Student: A tryptophan sits on one of the target's helices, near a proline-rich loop and several glutamates. The target is a DUF4913 domain-containing protein from Micrococcales, and the binder is an 81-residue minibinder.

Target sequence: MTDSFDFDSPEFEGEEQPTQEAPTQEAPTLFYGTVDEFVREHLRFKYRRTVGRPGRADLRWKAAWWESEEAISRLESIWRTWENARQDPIGLSDWWINHCDRQMAVLLSSTGPFAQSDDENKPGDPLPYAPPPAHFFEPERPA

Starting binder: QSEAERLLRRMKELEREELEIQKKARPLRRKFLANNPGLDPSSEEVQRNSPDYRSYRRNFRKLVRLHREYVKVYKKYKKAQ

Modelled complex:
Amino acid sequence: MTDSFDFDSPEFEGEEQPTQEAPTQEAPTLFYGTVDEFVREHLRFKYRRTVGRPGRADLRWKAAWWESEEAISRLESIWRTWENARQDPIGLSDWWINHCDRQMAVLLSSTGPFAQSDDENKPGDPLPYAPPPAHFFEPERPA
Amino acid sequence: QSEAERLLRRMKELEREELEIQKKARPLRRKFLANNPGLDPSSEEVQRNSPDYRSYRRNFRKLVRLHREYVKVYKKYKKAQ
């Protein structure tokens, strides 16, 4: 939801307009409320890679990604840079190249946080996903 | 069925236990981050040297165990329907 309260169009009245300080805005409304929502509804479908144990695939992933503090931190960065990038017509290209691809290379690495996972999928499938415990991620959208 | 009802009650119990663990763990994680500004929470050095992180990790492992049990019970519940 776009936050538009308190933020009116600039008033235009001659030389006596008040000096407008930086507009009082609430933080931009996030499209997803949590990193979990972003992973579940967006990333796992947009970044499809075949994953599995050695001999089945070259890449590793864990459906319960939230069990890794490193993965949470990296995925939160992917999510928040996506939220910023979506507001700019060319920002998503930068997001793919400079944020998503780089973080995902570490996460999918056989030496990364999911190196011991046996989770697997089939070619073309979304990344495996298992939900975290209820309320594990606090919503970050303003009320 | 009686089996499905028993499994549903067990799921509700596990959800309650998970919530209680999360209520304990969340402030511990916040305190750890506040005491270690600018450090990567995934850093093994910080993790090893912080009593707040050890307390958080203990609760987090219990949460993981409970949630894995919840998933097992959920699968049995779906089969019992």

Tutor: That tryptophan is the target's Trp66. The structures here are models, and every effect on binding is predicted from them rather than measured. Each variant is compared with its parent, the best design so far.

Student: Take E18K, V64P, H67Y and R68H. In binder helix 1, Glu18 grazes the target's Pro133. In helix 3, Val64 rests on the target's Trp66 and Glu67, His67 meets Trp66 and Pro131 to Pro133, and Arg68 pairs with Glu67 near Lys62. What is the consequence for binding?

Tutor: Greatly reduced predicted binding, with no reliable pose. Proline may distort helix 3, but four simultaneous substitutions obscure the cause.

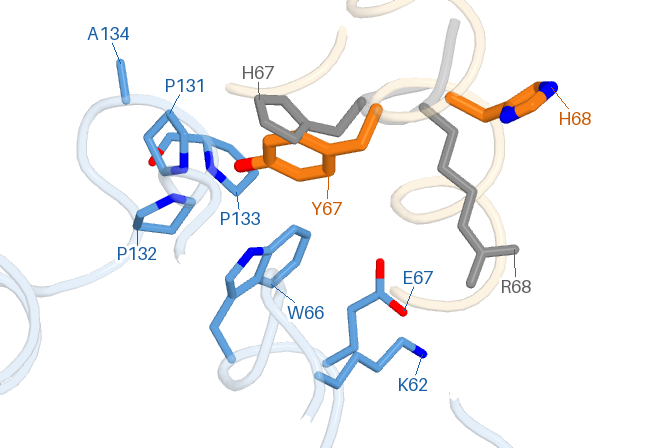
H67Y and R68H on the parent's pose near target Trp66, Glu67 and Pro131 to Pro133, with old side chains gray, new ones orange and target residues blue. Only one of the repeated predictions is pictured each time, with dashes for its possible hydrogen bonds; only those that persist from model to model count as bonds in the text.

Student: Now E18K, L63V, V64M and H67E. Binder Leu63, also in helix 3, lies against the target's Pro133 and Phe136. Might this variant bind more poorly?

Tutor: Yes, far poorer binding is expected, and its placement is uncertain. Shortening Leu63 or putting a charge against the target's rings could each be costly.

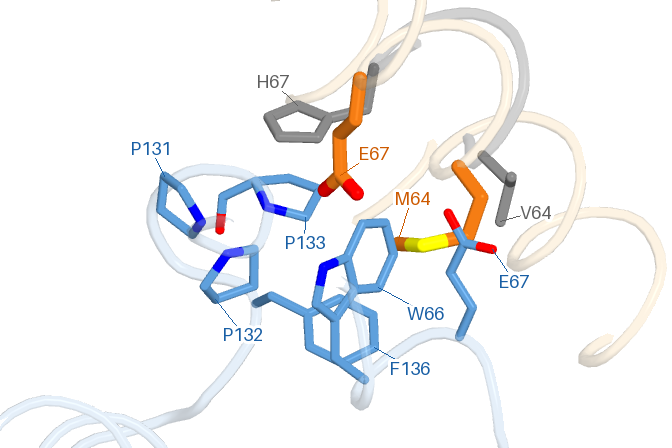
H67E and V64M overlaid near target Trp66, Glu67 and Pro131 to Pro133.

Student: What about H67Y alone? Besides packing against the target, that histidine hydrogen-bonds to the Pro131 backbone. Tighter or looser?

Tutor: Much looser, by prediction, with no dependable complex. This substitution suffices to spoil the model, perhaps because tyrosine is too long for the space and cannot reproduce histidine's hydrogen bond.

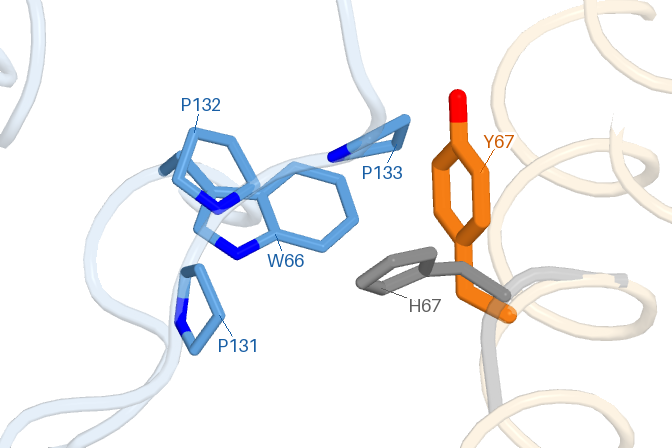
H67Y overlaid beside target Trp66, Pro131, Pro132 and Pro133.

Student: And R68H alone? The arginine forms a salt bridge with target Glu67, but sits near the like-charged Lys62. Sum up the effect.

Tutor: Reduced binding is predicted. Histidine makes a hydrogen bond to Glu67 in place of the salt bridge. The charge pair seems worth more than any relief from repulsion by Lys62.

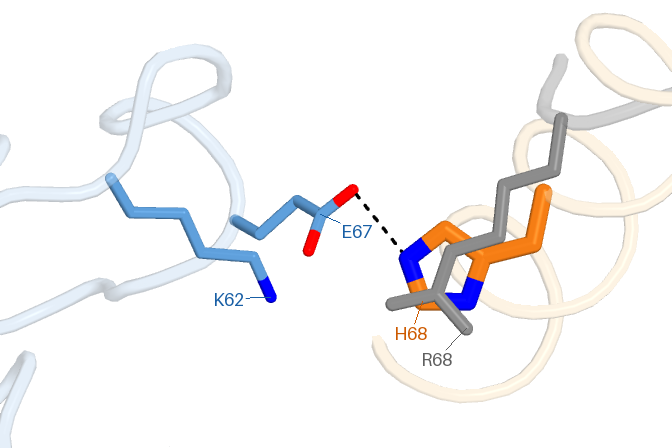
R68H with target Lys62 and Glu67.

Student: Next, L19G and L63G. Leu19 in binder helix 1 brushes target His135, while Leu63 covers Pro133 and Phe136. Should we expect poorer binding?

Tutor: Yes, much poorer, and the model finds no convincing arrangement. Glycine removes nonpolar surface and tends to destabilize helices, so either position could be responsible.

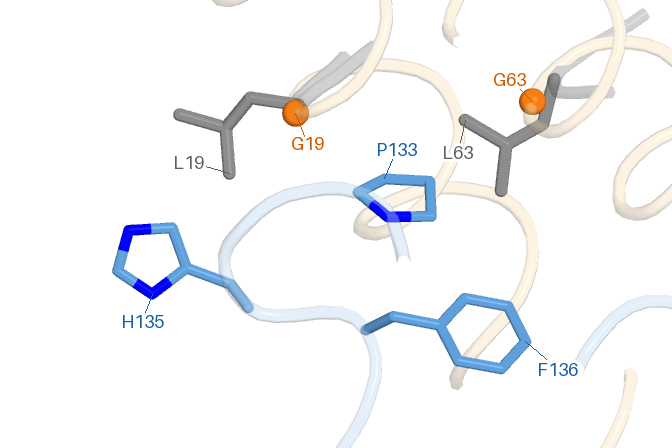
L63G and L19G overlaid near target Pro133, His135 and Phe136.

Student: Consider R26P with F60Y. Arg26 in helix 1 bonds to the target's His135 backbone and pairs with Glu138. Phe60 in helix 3 touches target Glu67 and Phe136. Is the hold tighter or looser?

Tutor: Far looser in the prediction, with no trustworthy pose. Proline cannot supply arginine's bonds and may kink the helix. The tyrosine's own effect remains unknown.

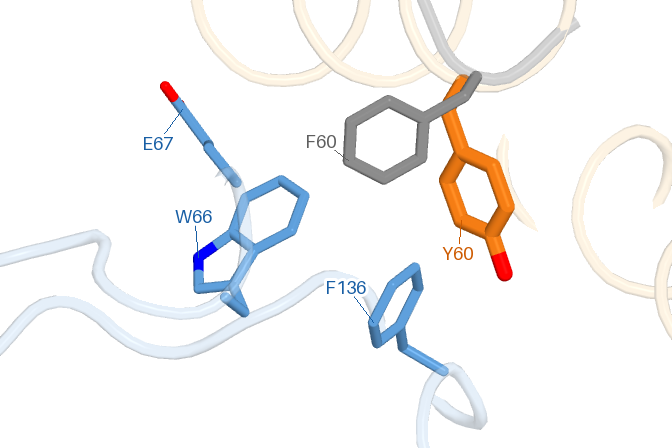
F60Y overlaid among target Trp66, Glu67 and Phe136.

Student: Q22I changes a helix 1 glutamine that lies on target Phe136 and hydrogen-bonds to the backbone of Ala134 and Phe136. What follows for binding?

Tutor: Enhanced predicted binding, so this becomes the parent. Ile22 packs against His135 and Phe136, and covering those rings apparently outweighs the lost hydrogen bonds. Elsewhere, binder Arg29 gains a salt bridge to Glu76, Tyr56 settles on Glu69 and Phe60 reaches Ile72, while His67 leaves Pro132.

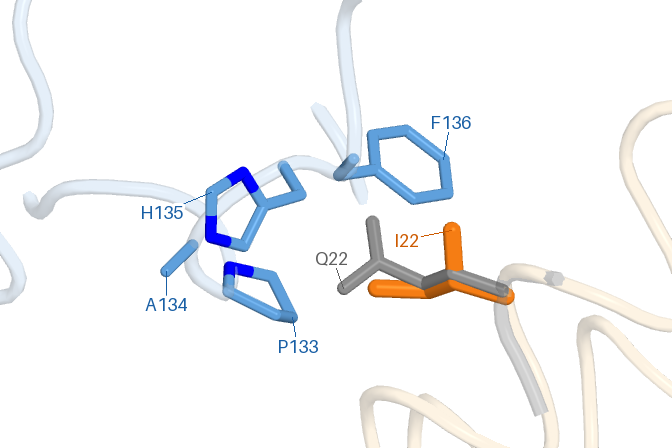
Q22I beside target Ala134, His135 and Phe136, with the old binder laid onto the new pose.

Student: Now E18V and Y74W. Glu18 only skims target Pro133, and Tyr74 in helix 3 has no lasting contact. Might binding suffer?

Tutor: Yes, poorer binding is expected. Val18 does pack on Pro133, while Trp74 finds no steady partner. However, binder Leu63 loses Pro133, and Phe60 and Val64 lose Trp66. The gain at the edge may come at the center's expense, though either substitution could cause that shift.

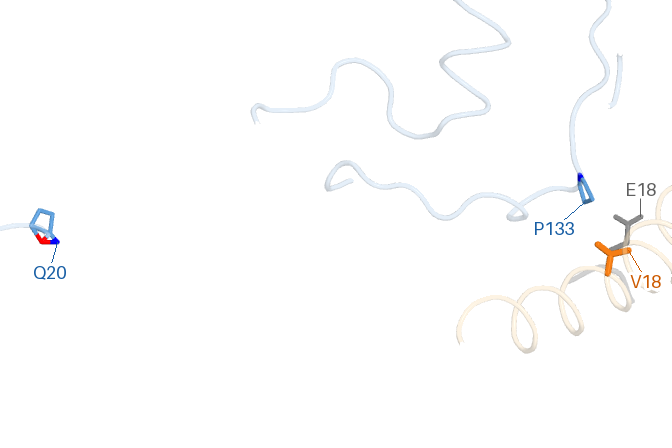
E18V with target Gln20 and Pro133.

Student: What of I22H with Y56R? Ile22 covers target His135 and Phe136, and Tyr56 in helix 3 both packs against and hydrogen-bonds to Glu69. Tighter or looser?

Tutor: Much looser, the prediction says, without a settled pose. Arginine might seem suited to a glutamate, but the variant gives up both tyrosine's ring and isoleucine's nonpolar packing. Their costs cannot be separated.

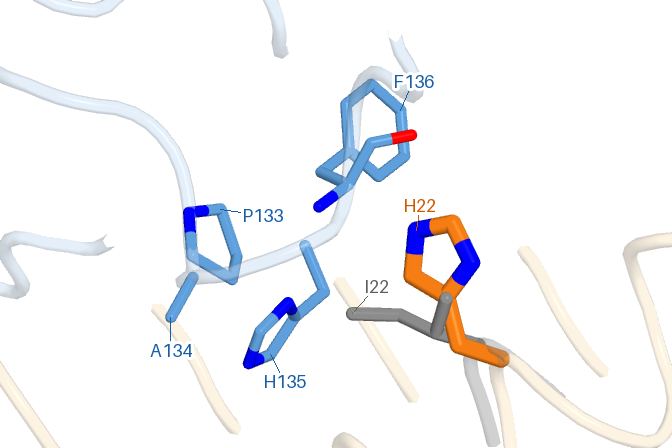
I22H overlaid near target Pro133, Ala134, His135 and Phe136.

Student: I22V trims just one carbon from the side chain against those two target rings. How would you summarize it?

Tutor: Reduced predicted binding. Valine still touches His135 and Phe136, binder Arg26 gains Phe136, and His67 bonds to the Pro131 backbone. But Tyr56 loses its packing on Glu69, and Phe60 loses Ile72. Isoleucine's extra bulk probably seats the binder better.

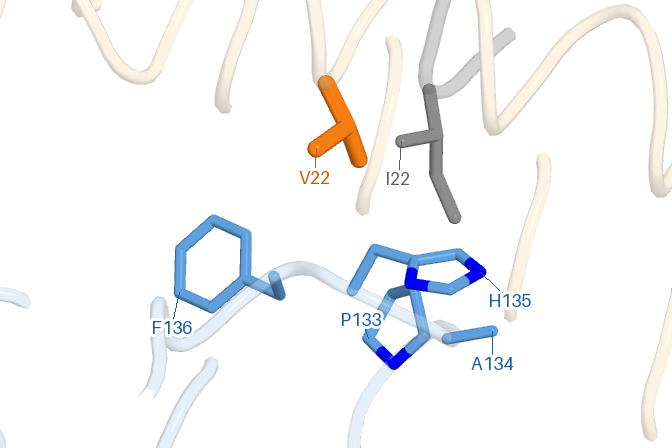
I22V beside target Ala134, His135 and Phe136.

Student: Take V64A and Y70L, both in helix 3. Val64 contacts target Trp66 and Glu67, whereas Tyr70 has no consistent partner on the target. Is poorer binding likely?

Tutor: Yes, far poorer binding is predicted, and no pose is convincing. Alanine may leave a gap beside Trp66, although replacing Tyr70 could also disturb the binder's own fold.

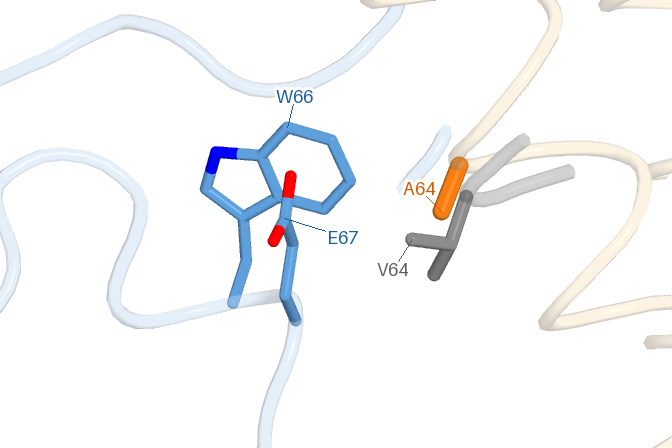
V64A with target Trp66 and Glu67.

Student: Next come E18L, S42A, Y56N and V71H. Glu18 grazes target Pro133, the loop residue Ser42 grazes Glu69 and Glu70, and Tyr56 holds Glu69. Val71 in helix 3 makes no steady contact. More tightly bound, or more loosely?

Tutor: Far more loosely, as modelled, with no reliable placement. Tyr56 has the most contact to lose, making the shorter asparagine a suspect, but nothing isolates it.

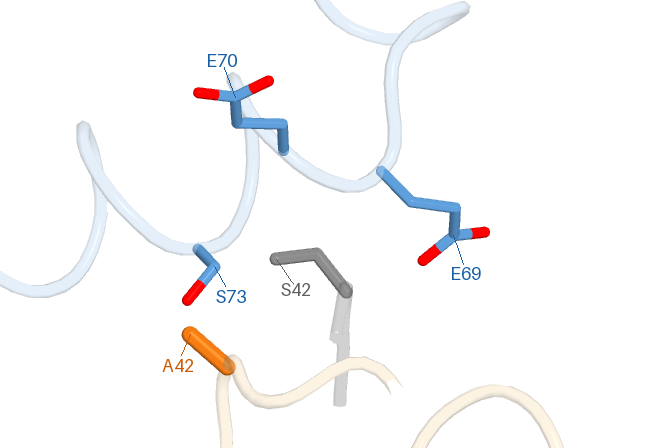
S42A overlaid near target Glu69, Glu70 and Ser73.

Student: Now R29K with V64I. Arg29 in helix 1 pairs with target Glu76, and Val64 sits on Trp66 and Glu67. What is the effect on binding?

Tutor: Enhanced binding is predicted, and both substitutions pass into the new parent. Lys29 pairs with Glu69 instead, and Ile64 keeps valine's partners. Binder His67 gains the Pro131 backbone bond, while Phe60 loses Ile72. A fuller fit against Trp66 or a better-placed charge could explain the gain.

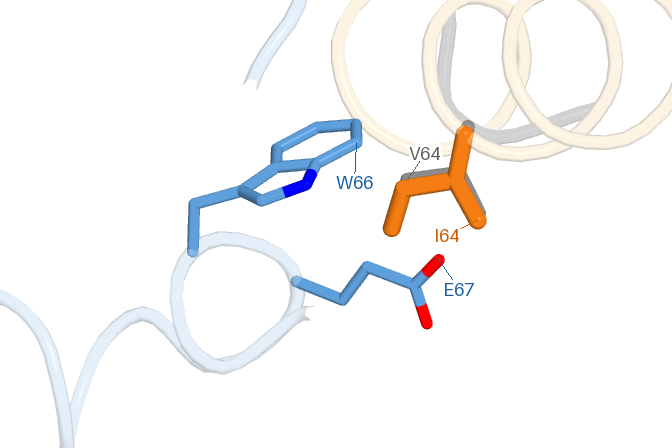
V64I against target Trp66 and Glu67, with the old binder laid onto the new pose.

Student: Consider P37A, E44P, R57M and F60M. Pro37 in a loop, Glu44 in helix 2 and Arg57 in helix 3 have no steady target contacts. Phe60 now touches Trp66, Glu67, Glu69 and Phe136. Might this bind more poorly?

Tutor: No, it should bind better, and all four are carried forward. Met60 packs on just Trp66 and Phe136, Met57 brushes Glu69, and Ala37 and Pro44 still have no steady partner. Flexible methionine may fit better between the target's aromatic rings, but the contacts cannot assign the credit.

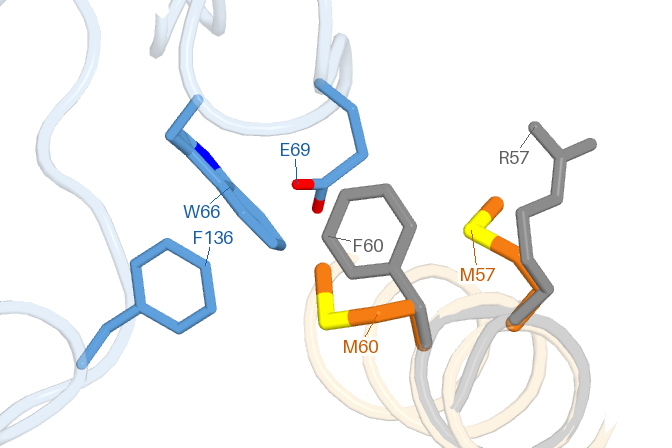
F60M and R57M near target Trp66, Glu69 and Phe136, with the old binder laid onto the new pose.

Student: What about I22V with K29L? Ile22 still covers target His135 and Phe136, and Lys29 pairs with Glu69. Tighter or looser?

Tutor: Much looser by prediction, with no credible pose. Valine was already unfavorable in an earlier parent, and leucine cannot form the salt bridge, so the losses may compound.

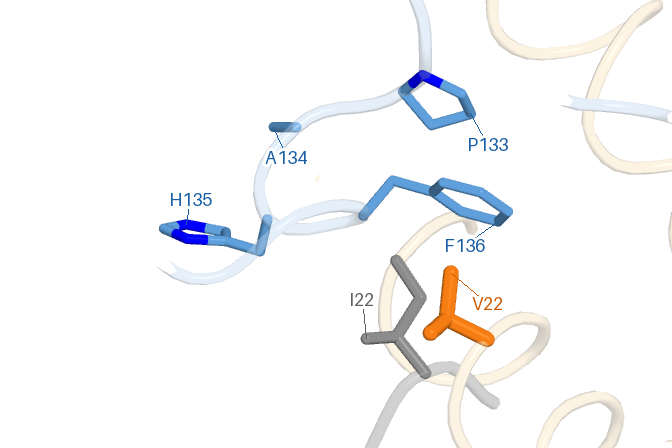
I22V near target Pro133, Ala134, His135 and Phe136.

Student: Take K29Q, L63F, I64D and R68F. Lys29 and Arg68 pair with target Glu69 and Glu67, respectively. Leu63 touches Trp66, Pro133 and Phe136, and Ile64 touches Trp66 and Glu67. What is the consequence?

Tutor: Greatly reduced predicted binding, and no dependable complex. Both salt bridges become impossible, aspartate would bring a negative charge toward Glu67, and phenylalanine may crowd position 63. Any of these could contribute.

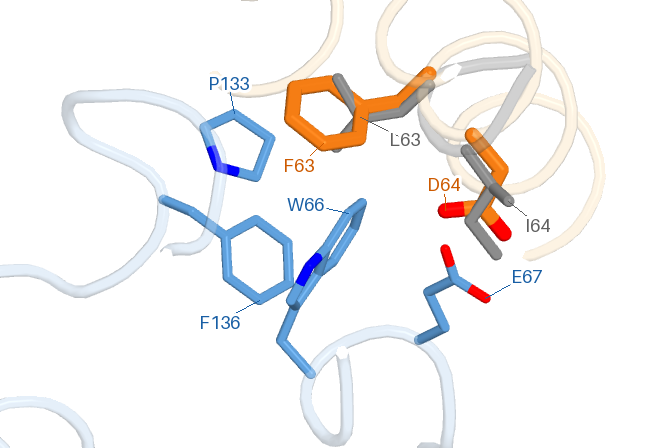
L63F and I64D overlaid among target Trp66, Glu67, Pro133 and Phe136.

Student: Then L19Q, R26K, A37M and R68I. Leu19 now packs on target His135, Arg26 grips the His135 backbone and Glu138, Ala37 has no steady contact, and Arg68 pairs with Glu67. Might binding be poorer?

Tutor: Yes, much poorer binding is expected, with the pose unresolved. Lysine keeps the charge but may not bridge both of arginine's partners. Losing Leu19's packing or Arg68's salt bridge could matter just as much.

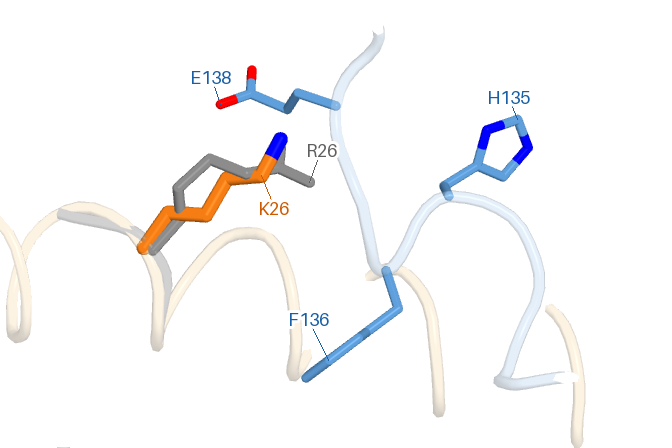
R26K overlaid near target His135, Phe136 and Glu138.

Student: Which design is best overall?

Tutor: The one carrying Q22I, R29K, P37A, E44P, R57M, F60M and V64I. It is predicted to bind far better than the starting design, and its modelled interface is confident.

Final binder: QSEAERLLRRMKELEREELEIIKKARPLKRKFLANNAGLDPSSPEVQRNSPDYRSYMRNMRKLIRLHREYVKVYKKYKKAQ

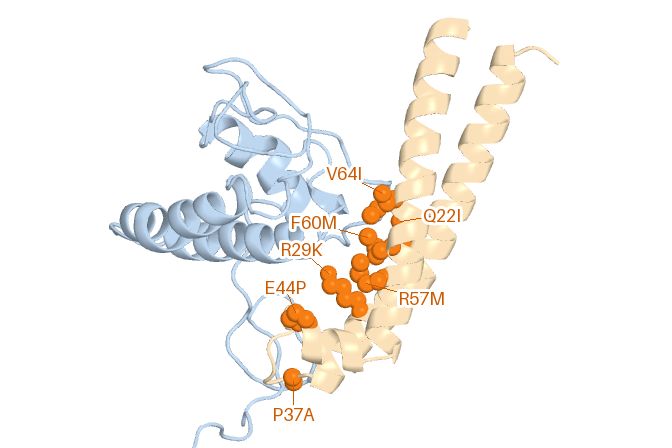
The final complex, with the target pale blue, the binder pale orange and side chains that differ from the start as orange spheres.

Student: So what does this target want from a binder?

Tutor: The predictions favor a snug, mostly nonpolar center. Binder Met60, Leu63, Ile64 and His67 surround the target's Trp66 and reach toward Pro133 and Phe136, while Leu19 covers His135 and Ile22 covers both His135 and Phe136. Around that center, they favor positive side chains facing the target's glutamates: Arg26 for Glu138, Lys29 for Glu69 and Arg68 for Glu67. Binder Tyr56 adds packing and a hydrogen bond at Glu69.

The clearest preferences come from single substitutions: isoleucine over glutamine or valine at 22, histidine over tyrosine at 67, and arginine over histidine at 68. The rest is less certain because substitutions come in groups. With that caution, the predictions argue against proline or glycine within the contacting helices, much smaller or negatively charged side chains in the center, and giving up the surrounding salt bridges.